A helical minibinder for a Caldicellulosiruptor DUF402 protein

The binder covered a patch of helices and neighbouring strands on a DUF402 domain-containing protein from Caldicellulosiruptor. Leucine, isoleucine and valine side chains made much of this surface greasy, with arginines and tyrosines around it. The 83-residue minibinder lay across the patch with its first two helices.

Target sequence: MKLIRKRFYPEEEIDISSDQIVYLNDTVLVTKWLPIKKREDIKWGASCIYFDKGIKISKVYGHDDRLIYTYCDIINTRKDEEKIITEDLLVDVVVYPDGSYRIMDIDELVMLRRENKISEEIVLDALHKLNFLLNDIYNGFELDKVEEFIEKKE

Starting binder: MSITKEEQDEDLANMDELFNLLNEMVDENPSLAAEVHELMPELLKHMVRMFKGSEEGRREVARIRARIKELKEKYADEIAAAQ

Structure prediction before any mutation:
């Protein structure tokens, strides 16, 4: 299975097929990964990618194996039997261990829309998915199931 | 239901301003986070309506912006009173 991550800004495509697939079905992909570049703060992470919901939940762990934060990406997904491509829609939500969160990169979404580099449909899609994610976080964060998938595989 | 370029630019600027204000307020005073975050689902709903050309949606976004600025002023008054 080939795994590819795409971004609009900066425009890039990264092969992440070295990520360990922990679970995969028609609705979700769960992976464990190491940072592409060595980092002083991050040791490893794990992600749940919800294809139809358009949300990727990543739990990021430090060298003491404590959770640093939960990183939530708004995405589009294309998949077939040989590959899964996720495309970041710029907007992110960072959830901290104390339960607080921040919405990131709205300014990049705005800039790209003003420059006609992304369509209005992409902006609306990102806002719909963001609304779904924030409602989930407020109502107990049911999408945060990464650790349950990893523990069941042990 | 089309909108002009000027309307689109204004709507985008309002969205950018609102999210910056929300993050700033939550960073400065976590006790306001619940009030700010309770407005988010309604705000996003009306932003979608606004981008689709709804004047009611635009008025509701403006109403919520005014509420957020009111909360920001309340926070500033409380800090000043505490000194």
């Amino acid at each position: 299975m080939k795994l590819i991550r795409k971004r609009f800004y900066p425009e890039e495509e990264i092969d992440i097929s070295s990520d360990q697939i922990v679970y995969l079905n028609d609705t979700v992909l769960v992976t464990k990964w190491l940072p592409i570049k060595k980092r002083e703060d991050i040791k490893w992470g794990a992600s749940c990618i919800y294809f139809d919901k358009g949300i990727k939940i990543s739990k990021v762990y430090g060298h003491d194996d404590r959770l640093i934060y939960t990183y939530c990406d708004i995405i589009n997904t294309r998949k077939d039997e040989e590959k899964i491509i996720t495309e970041d829609l710029l907007v992110d939500v960072v959830v901290y261990p104390d339960g607080s969160y921040r919405i990131m990169d709205i300014d990049e979404l705005v800039m790209l829309r003003r420059e006609n580099k992304i369509s209005e449909e992409i902006v609306l899609d990102a806002l719909h998915k963001l609304n779904f994610l924030l409602n989930d976080i407020y109502n107990g964060f049911e999408l945060d199931k990464v650790e349950e998938f990893i523990e069941k595989k042990e | 239901m089309s909108i002009t370029k000027e309307e689109q630019d204004e709507d985008l600027a309002n969205m950018d301003e609102l999210f910056n204000l929300l993050n700033e307020m939550v960073d400065e005073n976590p006790s306001l986070a619940a009030e700010v975050h309770e407005l988010m689902p309604e705000l996003l709903k009306h932003m979608v309506r606004m981008f689709k050309g709804s004047e009611e949606g635009r008025r509701e976004v403006a109403r919520i912006r005014a509420r957020i600025k009111e909360l920001k002023e309340k926070y500033a008054d409380e800090i000043a009173a505490a000194q």

All structures and binding effects described here were computed, not measured. Each design carried swaps in the binder and was compared with the baseline, the best design up to that point.

Design 1. Asp27Leu, in helix 1, left predicted affinity about the same. The aspartate had formed a salt bridge with target Arg102. Leucine packed against that arginine instead, while binder Asn23 gained packing with target Arg102 and Ile103, which may have offset the lost charge pair. The swap was not kept.

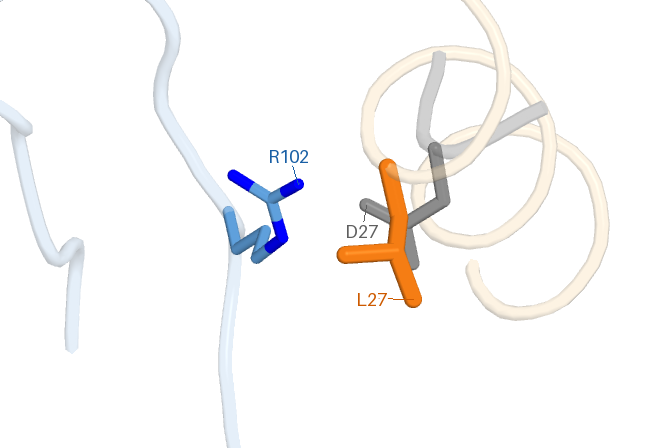
Asp27Leu beside target Arg102, with the old side chain in gray, the new one in orange and target residues in blue, as in all close-ups. In every panel, a dashed line is a polar contact in that particular model; the text follows the consensus of the predictions, so the two can differ.

Design 2. Asn23Tyr, also in helix 1, ranked far lower. The asparagine had hydrogen-bonded to the backbone of target Ile103, in a strand. The tyrosine variant could not be placed reliably on the target; its ring was probably too large for a site suited to a short amide.

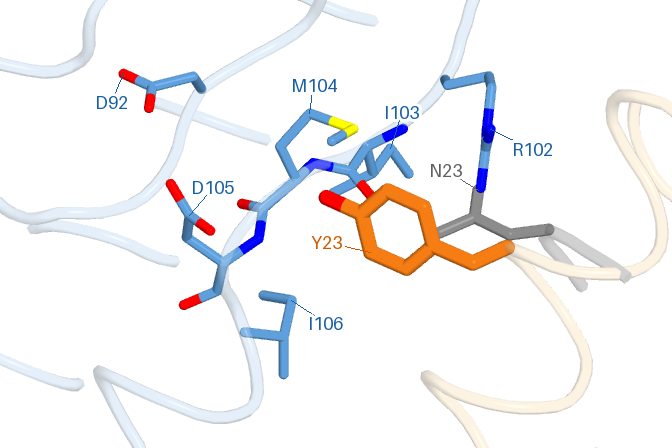
Asn23Tyr laid onto the earlier design's pose, with target Asp92 and Arg102 through Ile106.

Design 3. With Asp9Thr, early in helix 1, the modelled interaction became much weaker, and no dependable pose emerged. The aspartate had only grazed target Arg114, so its contacts did not explain a loss this large.

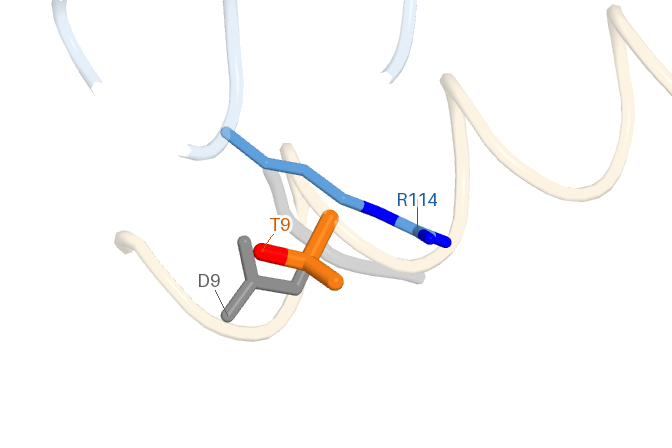
Asp9Thr near target Arg114.

Design 4. Ala13Glu and Leu22Phe, both in helix 1, together increased predicted affinity. Where alanine had just brushed target Arg114, glutamate reached it with a salt bridge. Leucine had made no lasting target contact, whereas the phenylalanine ring lay against target Tyr101 and Ile103. Binder Val48 also gained contact with target Leu127. The credit could not be divided between the swaps, and both entered the baseline.

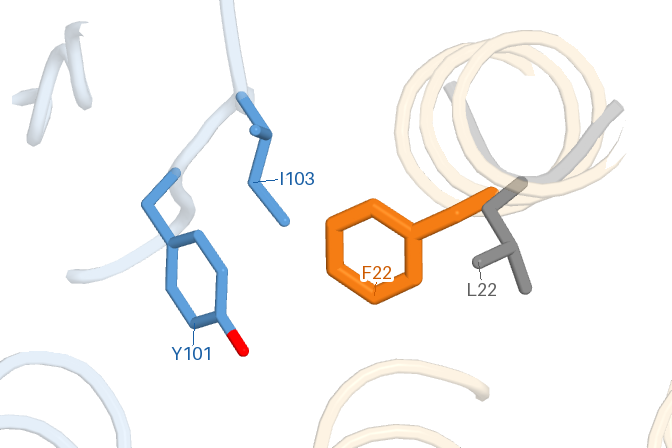
Leu22Phe with target Tyr101 and Ile103.

Design 5. Lys5Leu with Asp9Asn, near the start of helix 1, ranked level with the baseline. Position 5 lost its faint contact with target Arg114, and position 9 went from a backbone hydrogen bond with that arginine to a glancing touch. Possibly in compensation, binder Gln8 hydrogen-bonded to target Glu120 and binder Leu44 packed against target Leu127. Neither swap was retained.

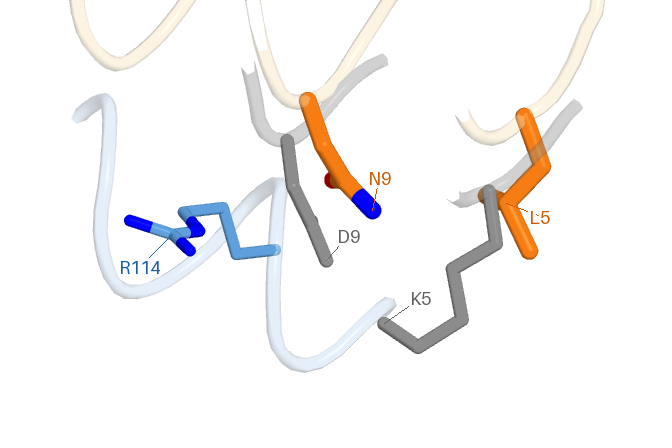
Lys5Leu and Asp9Asn near target Arg114.

Design 6. Val48Ala, in helix 2, was predicted to diminish binding. Valine had rested against target Leu127 and His128, while alanine only skimmed target Leu124. The lone methyl group probably left this part of the target helix poorly covered.

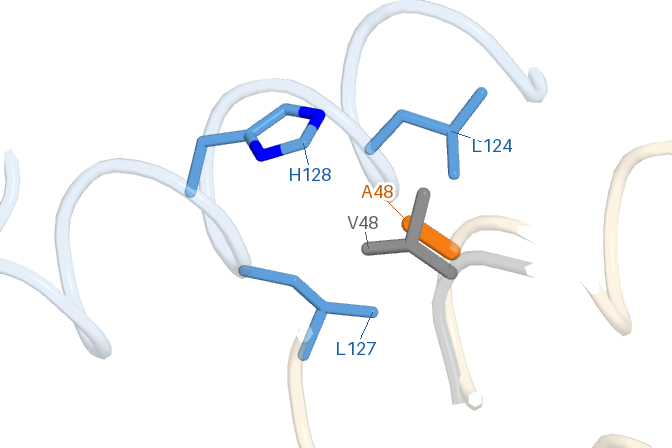
Val48Ala with target Leu124, Leu127 and His128.

Design 7. Asn23Phe sharply decreased predicted affinity. The ring packed against target Arg102 and Ile103 but could not replace the hydrogen bond to the Ile103 backbone. Contacts shifted elsewhere too: some formed, but binder Met15 lost target Ile106 and binder Phe22 lost target Ile103. As with tyrosine, a bulky ring seemed a poor substitute for the small amide.

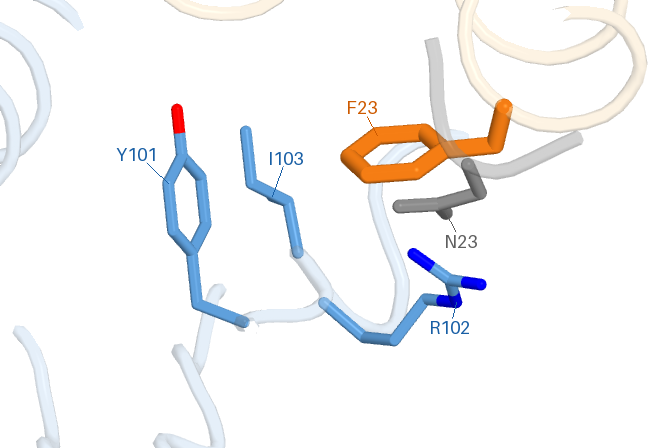
Asn23Phe with target Tyr101, Arg102 and Ile103.

Design 8. The Val48Ile variant was predicted to bind more tightly. Isoleucine met the same target residues as valine, Leu127 and His128, and its extra carbon presumably filled the space more completely. That reading also fitted the loss with the smaller alanine. Ile48 joined the baseline.

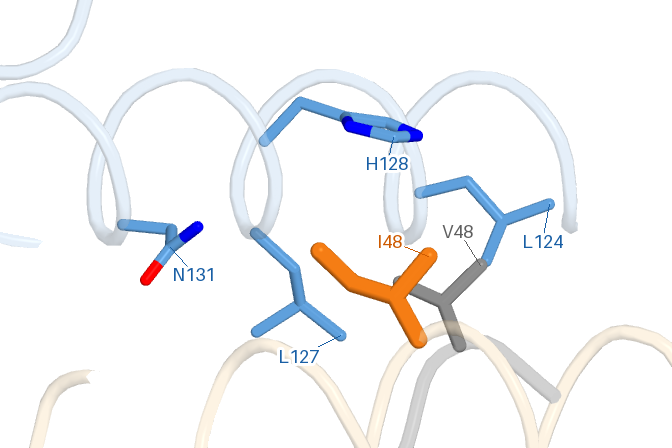
Val48Ile with target Leu124, Leu127, His128 and Asn131.

Design 9. Glu13Tyr made no appreciable difference to the modelled interaction. The salt bridge to target Arg114 disappeared, and tyrosine found no stable partner. The charge pair therefore seemed dispensable in this setting, although the baseline kept its glutamate.

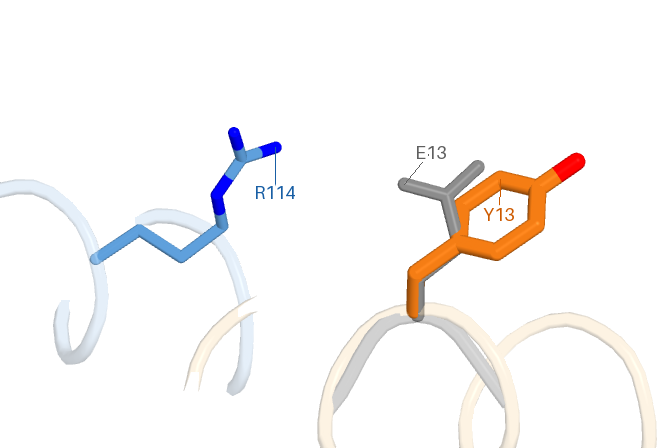
Glu13Tyr near target Arg114.

Design 10. Leu12Val in helix 1, combined with Leu44Gln in helix 2, ranked far lower and left the binder's placement uncertain. Leu12 had packed against target Val110 and Arg113, and Leu44 had nestled among target Leu127, Leu130, Asn131 and Leu134. Shortening the first or putting a polar amide in the second's largely greasy site could each have been costly.

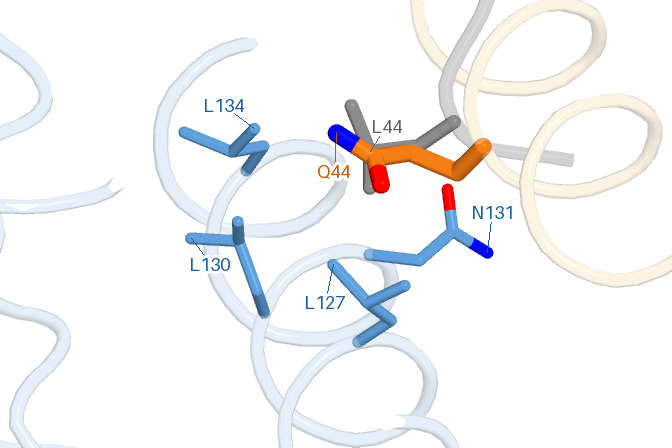
Leu44Gln with target Leu127, Leu130, Asn131 and Leu134.

Design 11. Lys5Arg and Leu12Tyr together weakened the modelled interaction. Position 5 stayed close to the like charge of target Arg113 and exchanged a hydrogen bond to the target Arg114 backbone for one to target Asn116. Tyrosine kept leucine's contacts with target Val110 and Arg113 and also reached Val123, but binder Gln8 lost its hydrogen bond to Arg113. The larger side chains may have disturbed this end of the helix, though neither was tested alone.

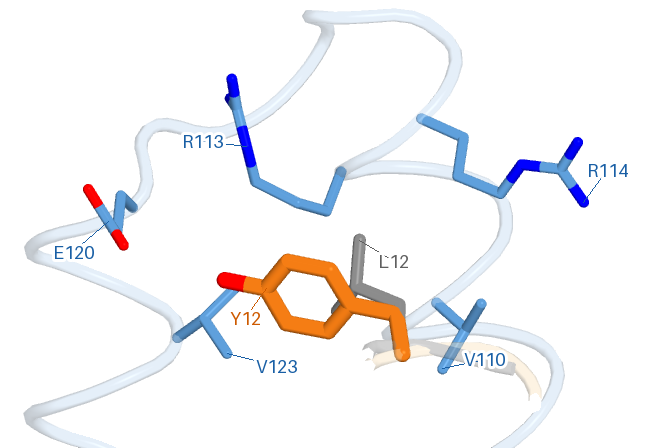
Leu12Tyr with target Val110, Arg113, Arg114, Glu120 and Val123.

Design 12. Predicted affinity decreased when Glu13Lys was paired with Lys52Gly, in helix 2. Position 13 lost its salt bridge to target Arg114, and position 52 no longer lay against target Leu124. Since design 9 had tolerated losing that bridge, likelier causes were the new positive charge near the arginine, the missing packing, or glycine's tendency to loosen a helix.

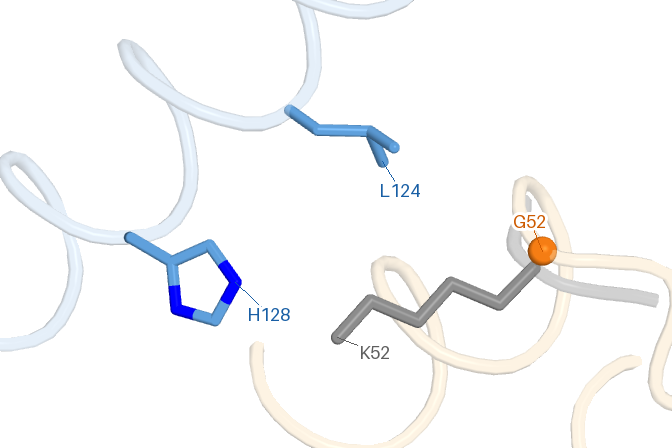
Lys52Gly with target Leu124 and His128.

Design 13. Phe19Trp, in helix 1, and Lys52Val were jointly predicted to diminish binding greatly. Tryptophan retained phenylalanine's contacts with target Ile103 and Ile106 but lost Leu130, while valine touched target Leu124 as lysine had. Binder Lys5, Val26 and His37 lost interactions with target Arg114, Arg102 and Tyr101, respectively. The larger ring may have unseated the binder, but valine's share remained unknown.

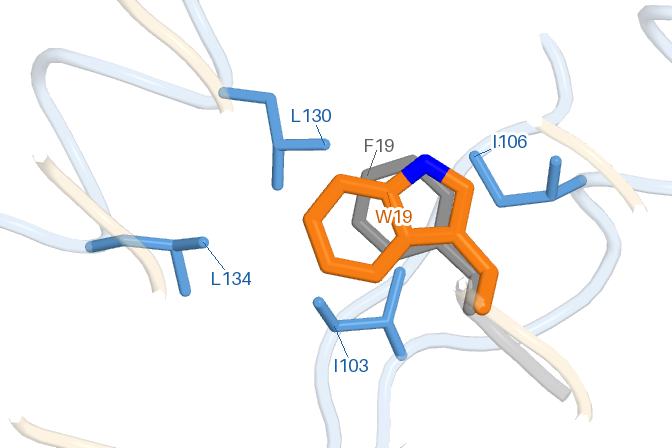
Phe19Trp with target Ile103, Ile106, Leu130 and Leu134.

Design 14. Asp9Ala ranked lower than the baseline. Both residues made only marginal contact with target Arg114, yet binder Lys5, Gln8 and His37 lost hydrogen bonds to target Arg114, Arg113 and Tyr101, respectively. Position 9 may have acted indirectly. Charge alone was an unlikely explanation, since neutral asparagine had been tolerated alongside Lys5Leu.

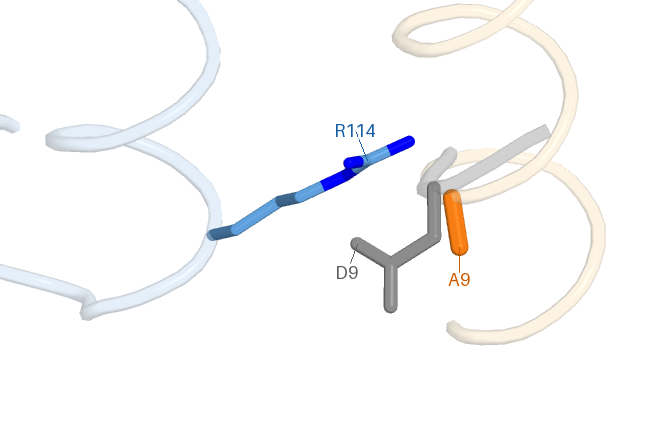
Asp9Ala near target Arg114.

Design 15. His37Gln, in helix 2, was predicted to boost binding. Histidine had packed against target Tyr101 and hydrogen-bonded to it. Glutamine hydrogen-bonded to the backbone of target Gly99 and Tyr101 and packed against Ser100 and Tyr101. Its flexible amide, both a donor and an acceptor, probably suited the strand's exposed backbone better than a rigid ring. This design became the baseline.

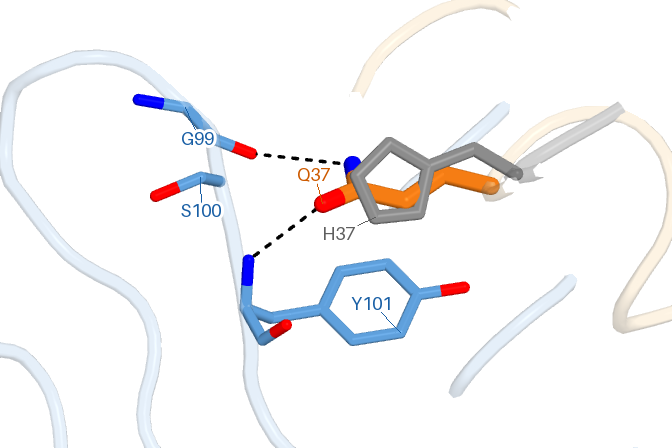
His37Gln with target Gly99, Ser100 and Tyr101.

Design 16. With Phe22Val, predicted affinity stayed about where it was. Valine gave up the ring's packing against target Tyr101 and Ile103, and binder Gln37 lost its bond to target Gly99. New contacts from binder Lys5 to target Arg113 and from binder Asp16 to target Ile106 may have compensated. The ring appeared optional here, but it stayed in the baseline.

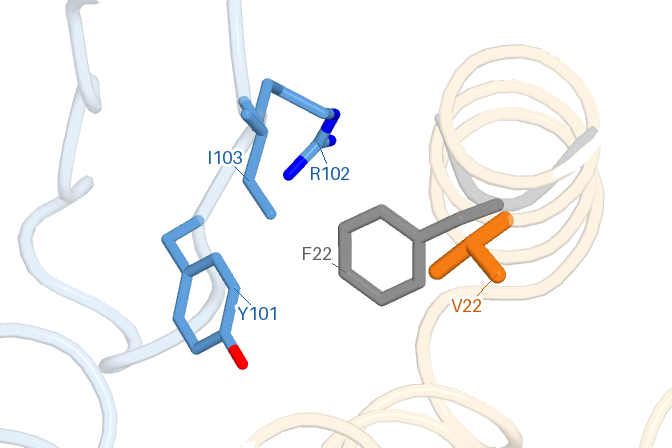
Phe22Val with target Tyr101, Arg102 and Ile103.

Design 17. Asp16Arg, in helix 1, together with Phe22Tyr ranked about the same as the baseline. Aspartate had merely packed against target Asp107; arginine added a salt bridge to it and touched target Val110. Tyrosine still lay against target Tyr101 and hydrogen-bonded to its backbone, but lost Ile103. Binder Gln37 also lost its contacts with target Gly99 and Ser100. These and other shifts apparently balanced out, and neither swap was kept.

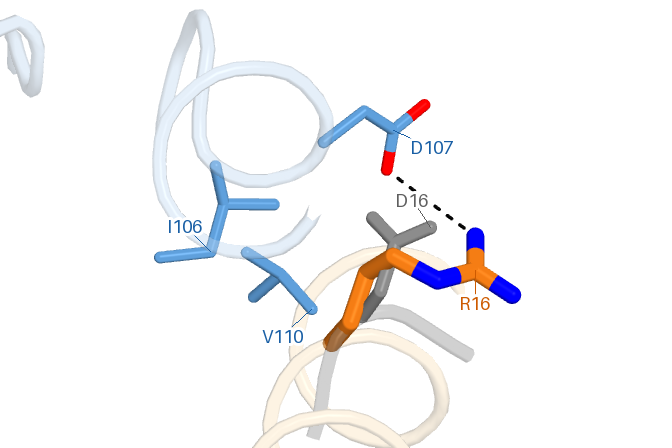
Asp16Arg with target Ile106, Asp107 and Val110.

Design 15 was the best overall. Carrying Ala13Glu, Leu22Phe, His37Gln and Val48Ile, it ranked far higher than the starting binder, and its interface was predicted with confidence.

Final binder: MSITKEEQDEDLENMDELFNLFNEMVDENPSLAAEVQELMPELLKHMIRMFKGSEEGRREVARIRARIKELKEKYADEIAAAQ

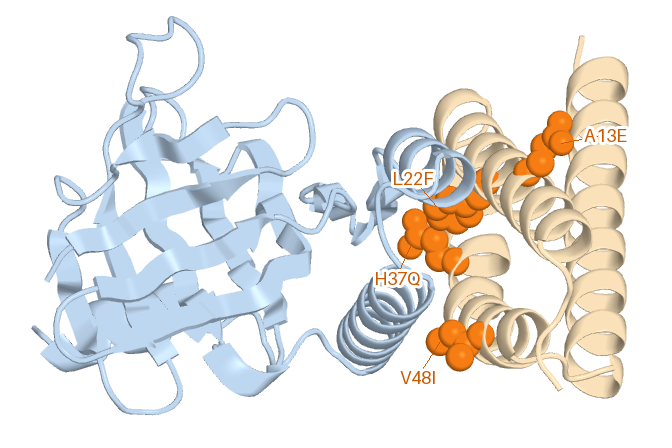
The final complex, with the target in pale blue, the binder in pale orange and side chains that differ from the start as orange spheres.

For this target, the predictions favored a well-fitted hydrophobic centre flanked by amides that bonded to strand backbone. Binder position 48 did best with isoleucine against target Leu127 and His128. Binder Leu12, Phe19 and Leu44 covered target Val110, the Ile103 and Ile106 pair, and the leucine-rich helix face, respectively, with binder Lys52 against target Leu124. These appeared worth preserving, although they were changed only in paired swaps. Along the strand, the predictions favored binder Asn23 for the target Ile103 backbone and binder Gln37 for that of target Gly99 and Tyr101.

Binder positions 13, 22 and 27 were more permissive, and their salt bridges or ring packing could each be lost with little predicted cost. The predictions argued against aromatic rings at binder position 23, alanine at 48, and threonine or alanine in place of Asp9.